# Reading a nanobody's interface with a cyclic nucleotide-binding domain

The surface this nanobody covers is mostly beta strand, bordered by loops, the start of the chain and the edge of a helix. It mixes small hydrophobic patches with charged side chains and exposed backbone. The target is a cyclic nucleotide-binding domain-containing protein from Betaproteobacteria.

Target sequence: MSGFVKVQFKAGERLFSAGDPADRLYVIEEGSVQLLDGKTGQPFATLVQGESFGEQAVLAHGVRGATAVAQGEVRCIEITGTGLRQLLASQPPIVNSLFEALQLQLHMHNVLRQRA

Starting nanobody: QVQLQESGGGLVQAGGSLRLSCAASGGTSSIAAMGWFRQAPGKEREFVAASRWSNGGTYYADSVRGRFTISRDNAKNTVYLEMNSLKPEDTAVYYCAASRDDSIDIDDEEYYAFWGQGTQVTVSS

The two are predicted to dock like this:
């Protein structure tokens, strides 16, 4: 599927850094990824197999609010913003509207969850 | 303008190994990704492997995963493709490619603006 590719990272590699343009999201196939707050540098989440991250900023055409770091060897499916938008465009419009609504709900939950 | 030069191709027995190199010159500070594509006789060019500069991520086509390793030398603007457990179906011209755009679909040749001349790899049975 175009725009969906497998990617590998070594322990300690940054999948992205806070402040970077958000142009792709990831789904973890194996391993774990730690999210660090962009302002404090403190870890606030550890994500494992089956979880996704980076999607909110991609659809909002924003910048990364967090740094993502591989905790050991990590394998992900990388989905580019172009690939995601192409996938959504190939679906009935209600699917895209539902996805955007869920993304907004996730953003609000993440904002309420973060602590300095 | 980015210029790419492949080397390391040749003839090898099935089960053998080769290491391809691609040296980049000219405007190299703007490179965001480099990768390898290959074209066998009578087939369309296909993605093999790539690396993004921004995150160190490495990418492989399913047909080569576990057998090929892409790496780079940060000091030389050079990427390598270590090819192990070679099979006759790996016979192809291997092309190095580069992009200045970090937002590309890494496996789609249409997003790569700079290409080498290619190096022949032949795997005999």

Every structure and outcome here comes from computation, and none from a lab measurement. Residues are numbered sequentially along each chain, without an antibody numbering scheme.

At the outset, the binder's CDR2 loop lies along target V7, Q8 and F9 and reaches R24 and E78. Its CDR3 loop meets target V5, D23, R24 and T80. Each trial mutates the running best, which begins as this starting design.

## CDR2 and CDR3 over the strands

Trial 1. Should G57V be avoided?

Prediction: Yes, binding drops sharply. Binder G57, in CDR2, only grazes target V7, Q8 and F9, and with valine there the complex has no reliable modelled arrangement. Light contact need not mean spare room: glycine may let the loop lie close to the strand, or bend in a way that valine resists.

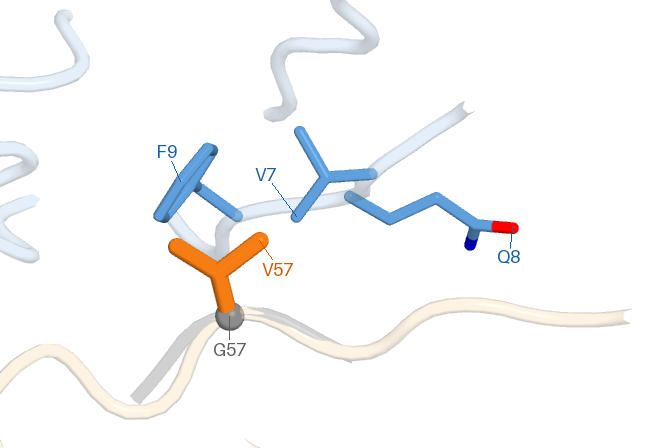
G57V overlaid on the earlier design's pose near target V7, Q8 and F9, with the old side chain gray, the new one orange and target residues blue. Here and below, any dashes link polar atoms that lie close in one sampled model; the text counts only contacts that most of the models share.

Trial 2. If the R52N and T58V variant were made, would it lose grip on the target?

Prediction: Yes, its grip would loosen greatly. In CDR2, R52 forms a salt bridge with target E78 and rests against R24 despite their shared charge, while T58 makes a backbone-to-backbone hydrogen bond with Q8. The variant finds no convincing placement. Valine could in principle keep that backbone bond, whereas asparagine lacks arginine's reach and charge, but the two effects cannot be separated here.

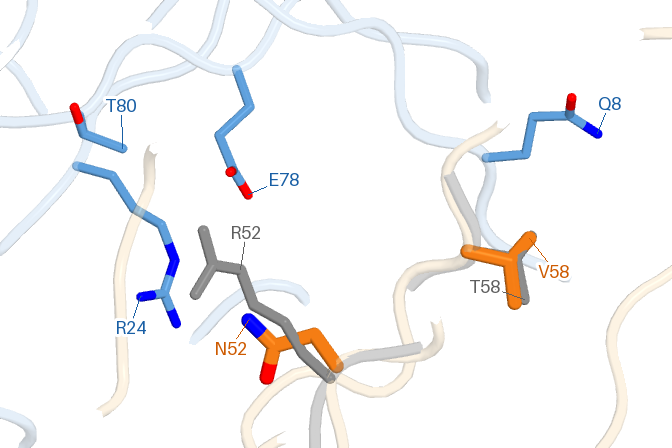
R52N and T58V superimposed on the earlier pose, with target Q8, R24, E78 and T80.

Trial 3. Does I106W improve complementarity at the interface?

Prediction: No, binding worsens by a wide margin. CDR3's I106 makes a hydrophobic contact with target V5, and the tryptophan version cannot be placed with confidence. The large, rigid ring is probably too much for a spot that accommodates isoleucine.

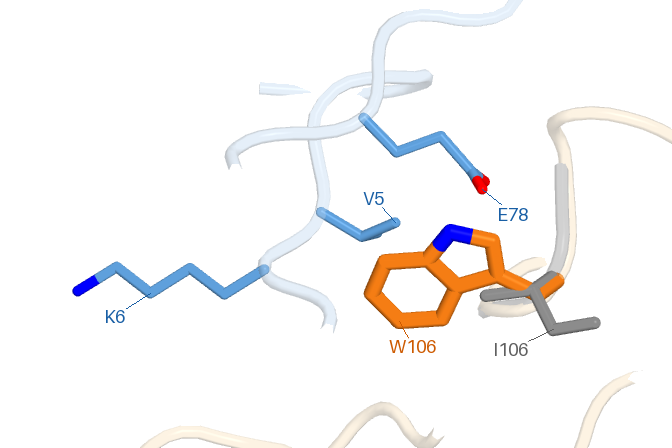
I106W laid over the earlier pose, beside target V5, K6 and E78.

Trial 4. After R52W, does the binder hold the target more or less avidly?

Prediction: Far less avidly, it seems. This mutation tests binder position 52 alone, and no dependable pose emerges. Tryptophan might stack against target R24, but it cannot replace the salt bridge to E78, which suggests that arginine's charge and flexible reach both matter.

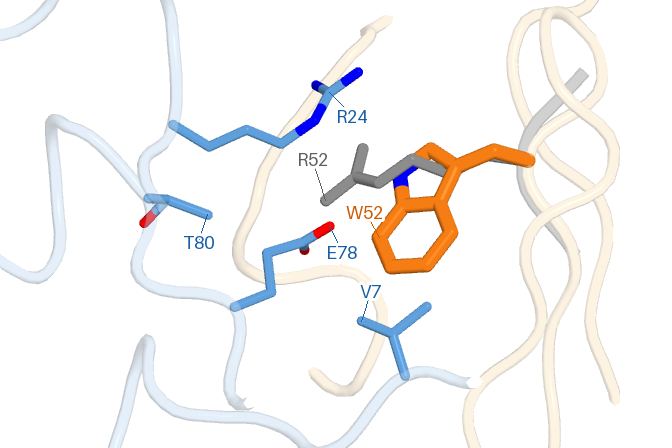
R52W overlaid on the earlier pose, among target V7, R24, E78 and T80.

## Around the target's N-terminus

Trial 5. Is the D107N variant worse at binding than the running best?

Prediction: No, it's better. In CDR3, D107 simply leans on target V5. Asparagine keeps that contact and adds hydrogen bonds to the backbone of M1, G3 and F4. The likely reason is that its amide can donate hydrogen bonds to backbone carbonyls, which a charged aspartate cannot.

The binder's framework adjusts too. F47 now touches target V5, Y60 pairs its backbone with K6, and D62 rests on K6, although R65 gives up its hydrogen bond to Q8. D107N joins the running best.

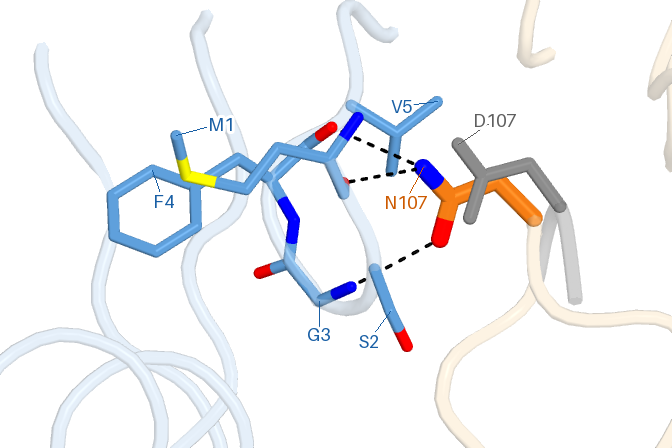
D107N beside target M1, S2, G3, F4 and V5.

Trial 6. G57L with N107P would impair recognition of the target. True?

Prediction: True, recognition would be severely impaired. The binder has no trustworthy position on the target. Proline cannot supply N107's hydrogen bonds to the target's N-terminal backbone, and leucine adds bulk where G57 skims V7, Q8 and F9. Either could be enough.

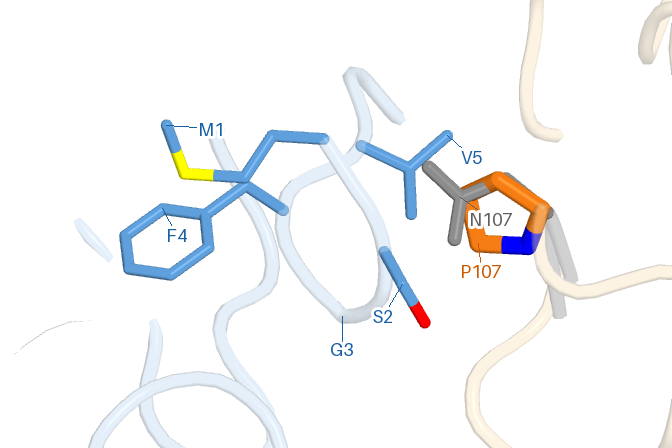
N107P superimposed on the earlier pose, with target residues M1 through V5.

Trial 7. Should the pair D105G and D108E be avoided?

Prediction: Yes, binding drops. In CDR3, D105 hydrogen bonds to target S2 and T80 and fits against G3 and T80, while glycine hardly reaches T80. E108 keeps D108's hydrogen bond to S2 and adds one to the G3 backbone, but no longer nestles against S2. The framework contacts that arrived with N107 also disappear. Removing D105's side chain is a plausible cause, though it is not tested alone.

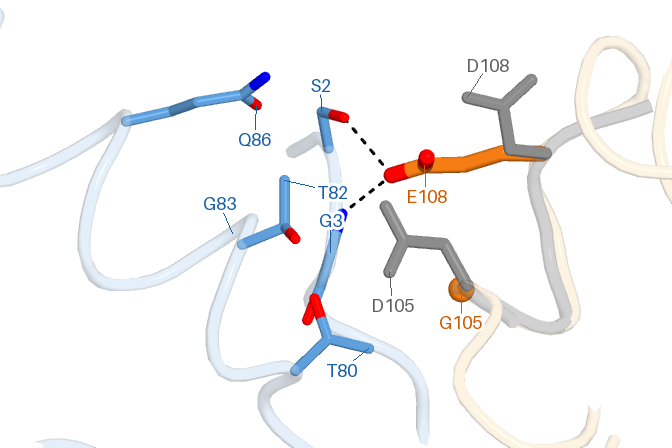
D105G and D108E, with target S2, G3, T80, T82, G83 and Q86.

Trial 8. Would a variant carrying G57T and D105Y lose its grip?

Prediction: Yes, its grip would be much looser. No credible pose remains. Threonine puts a branched side chain at binder G57, beside target V7 to F9, and tyrosine puts a ring where D105 links S2 and T80. Crowding is possible at both sites, and G57V has already shown the first to be sensitive.

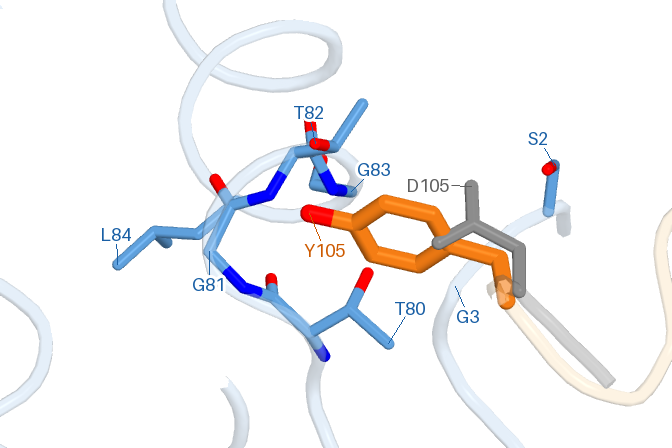
D105Y laid over the earlier pose, near target S2, G3 and T80 through L84.

## The charged loops and their neighbors

Trial 9. Do S103D and N107D together improve complementarity?

Prediction: No, binding becomes much worse. CDR3's S103 sits against target D23, so aspartate there brings two negative charges together. Returning binder position 107 to aspartate removes the hydrogen bonds to M1, G3 and F4 and leaves only a glancing touch on V5. The F47, Y60 and D62 contacts gained in trial 5 go too. Repulsion probably compounds the cost of undoing D107N.

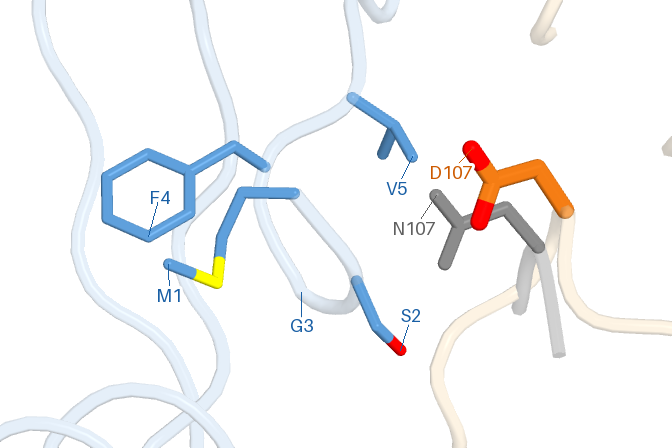
N107D alongside target M1, S2, G3, F4 and V5.

Trial 10. After G56D and E110K, does the binder bind more or less avidly?

Prediction: More avidly, it seems. CDR2's G56 merely brushes target E13. Aspartate settles against E13 and R14, forms a salt bridge with R14 and hydrogen bonds to its backbone, including a backbone-to-backbone bond. CDR3 position 110 has no persistent target contact as either glutamate or lysine.

Elsewhere, binder R65 regains its hydrogen bond to Q8 but loses a salt bridge with target E29, while Y60's backbone bond and D62's packing with K6 drop away. The new contacts point toward G56D, though E110K could help indirectly. Both mutations are carried forward.

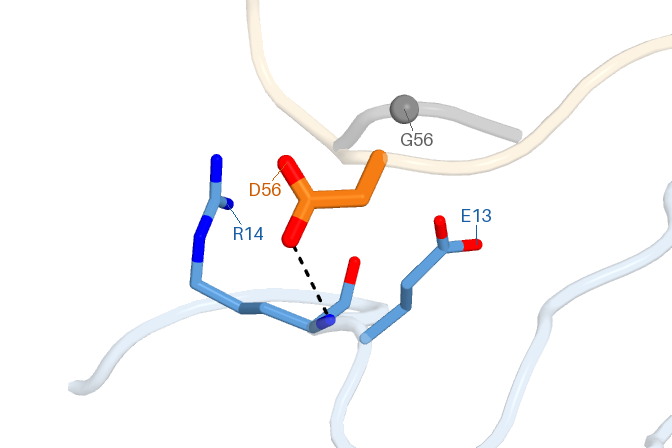
G56D next to target E13 and R14.

Trial 11. Is the D56T and D105F variant worse at binding than the running best?

Prediction: Yes, far worse. The modelled complex never settles convincingly. Threonine lacks the charge that pairs binder D56 with target R14, and phenylalanine's ring cannot make D105's hydrogen bonds to S2 and T80. Polar anchors in both loops are removed at once, so neither mutation can take all the blame.

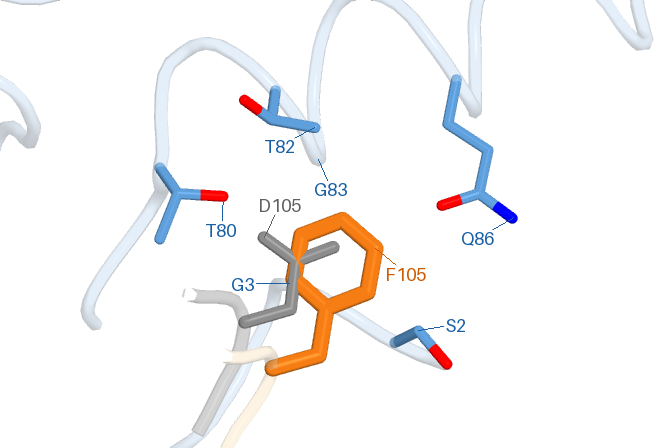
D105F with target S2, G3, T80, T82, G83 and Q86.

Trial 12. R52Q with D102R would impair recognition. True?

Prediction: True, and heavily so. Again the binder's placement is uncertain. CDR3's D102 lies near target D23, a like charge, but holds R24 through a salt bridge and a backbone hydrogen bond. Arginine might suit D23, yet it would likely repel R24. Meanwhile, glutamine at binder position 52 cannot form the salt bridge with E78.

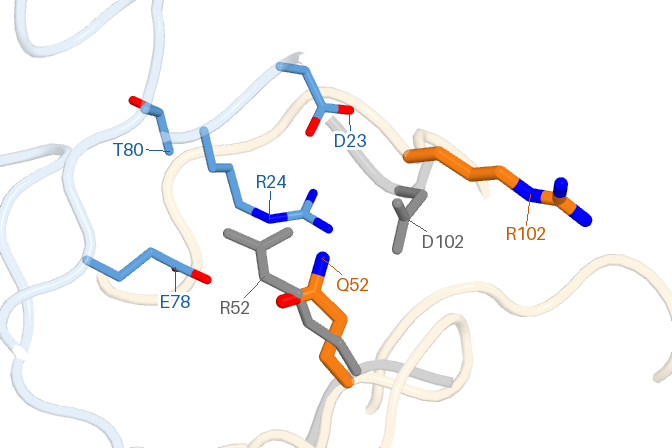
R52Q and D102R overlaid on the earlier pose, with target D23, R24, E78 and T80.

## From T80 across the strands to the rim

Trial 13. Should D105H be avoided?

Prediction: Yes, binding falls steeply. Histidine keeps D105's hydrogen bonds to target S2 and T80 and its packing on S2, G3 and T80. It even gains a bond to the G3 backbone, while binder N107 loses its own. These contacts do not explain so large a drop. Aspartate's charge may matter, since every replacement tried here removes it.

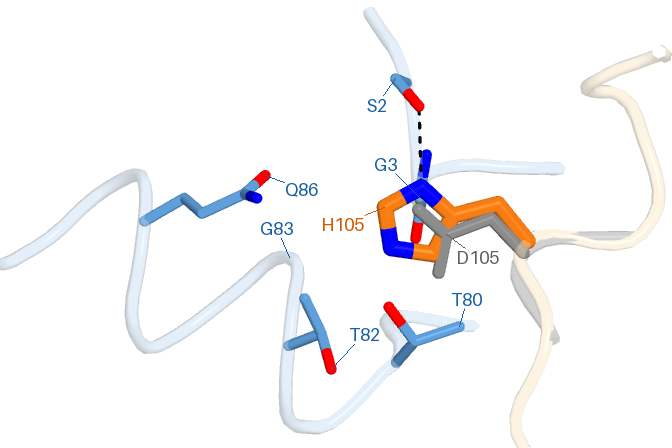
D105H among target S2, G3, T80, T82, G83 and Q86.

Trial 14. If R52L and S103G were made, would the binder lose grip?

Prediction: Yes, its grip would weaken dramatically. Leucine loses R52's salt bridge with target E78 and scarcely meets R24. Glycine trades S103's packing on D23 for faint contacts with D23, R24, T80 and T82.

Binder N55 picks up a hydrogen bond to Y26, but S54 loses its hydrogen bond to R24, D102 its salt bridge to R24, and D105 its packing on S2. This suggests that the contacts around target R24 depend on one another.

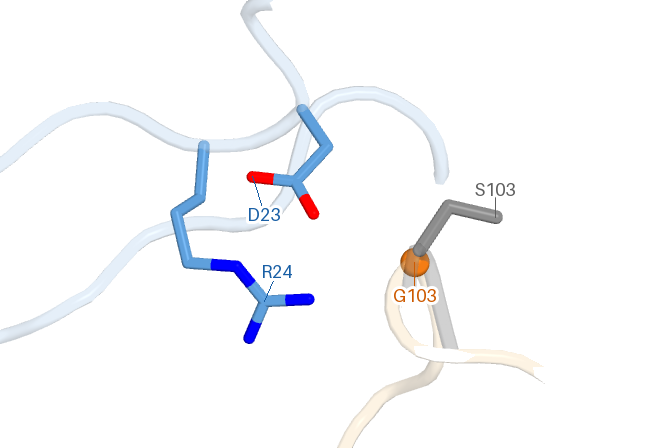
S103G beside target D23 and R24.

Trial 15. Do D56N and N107I improve the fit with the target?

Prediction: No, binding worsens. Asparagine at binder position 56 loses the hold on target R14 and only skirts Q8 and E13. Isoleucine at 107 still lies against V5, but its side chain cannot hydrogen bond to M1, G3 or F4.

New hydrogen bonds form from binder N55 to Y26 and the L15 backbone, and from D105 to the G3 backbone. They apparently do not offset the losses, which extend to D105's bond with T80, I106's contact with V5 and D108's bond with S2.

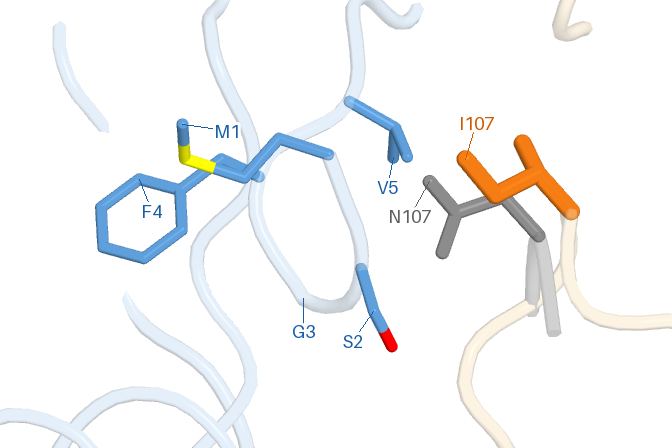
N107I with target residues M1 through V5.

## What this target wants

The best design overall comes from trial 10 and carries G56D, D107N and E110K. Its computed interface is confident, and it is predicted to bind far better than the starting nanobody.

Final sequence: QVQLQESGGGLVQAGGSLRLSCAASGGTSSIAAMGWFRQAPGKEREFVAASRWSNDGTYYADSVRGRFTISRDNAKNTVYLEMNSLKPEDTAVYYCAASRDDSIDINDEKYYAFWGQGTQVTVSS

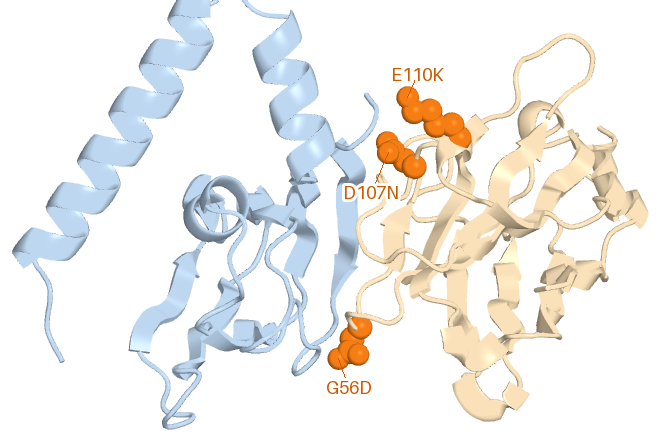
The whole final complex, with the target pale blue, the binder pale orange and side chains that differ from the start as orange spheres.

The predictions favor charges matched to their partners: binder R52 for target E78, D102 for R24 and D56 for R14, although the two aspartates are only ever tested alongside other mutations. At the target's N-terminus, they favor a small hydrogen bond donor, N107, with D105 linking S2 and T80.

Along the strands, the favored design keeps glycine at 57, a moderately sized hydrophobic residue at 106 against target V5, T58's backbone bond to Q8, and Y59 on V5, V7 and E78.

The predictions argue against added bulk at binder positions 57 and 106, rings at 105, and any loss of arginine at 52. Negative charge looks unfavorable at 107 and probably at 103, beside target D23. On this surface, the modelled gains come with small polar side chains that reach exposed backbone or an opposite charge.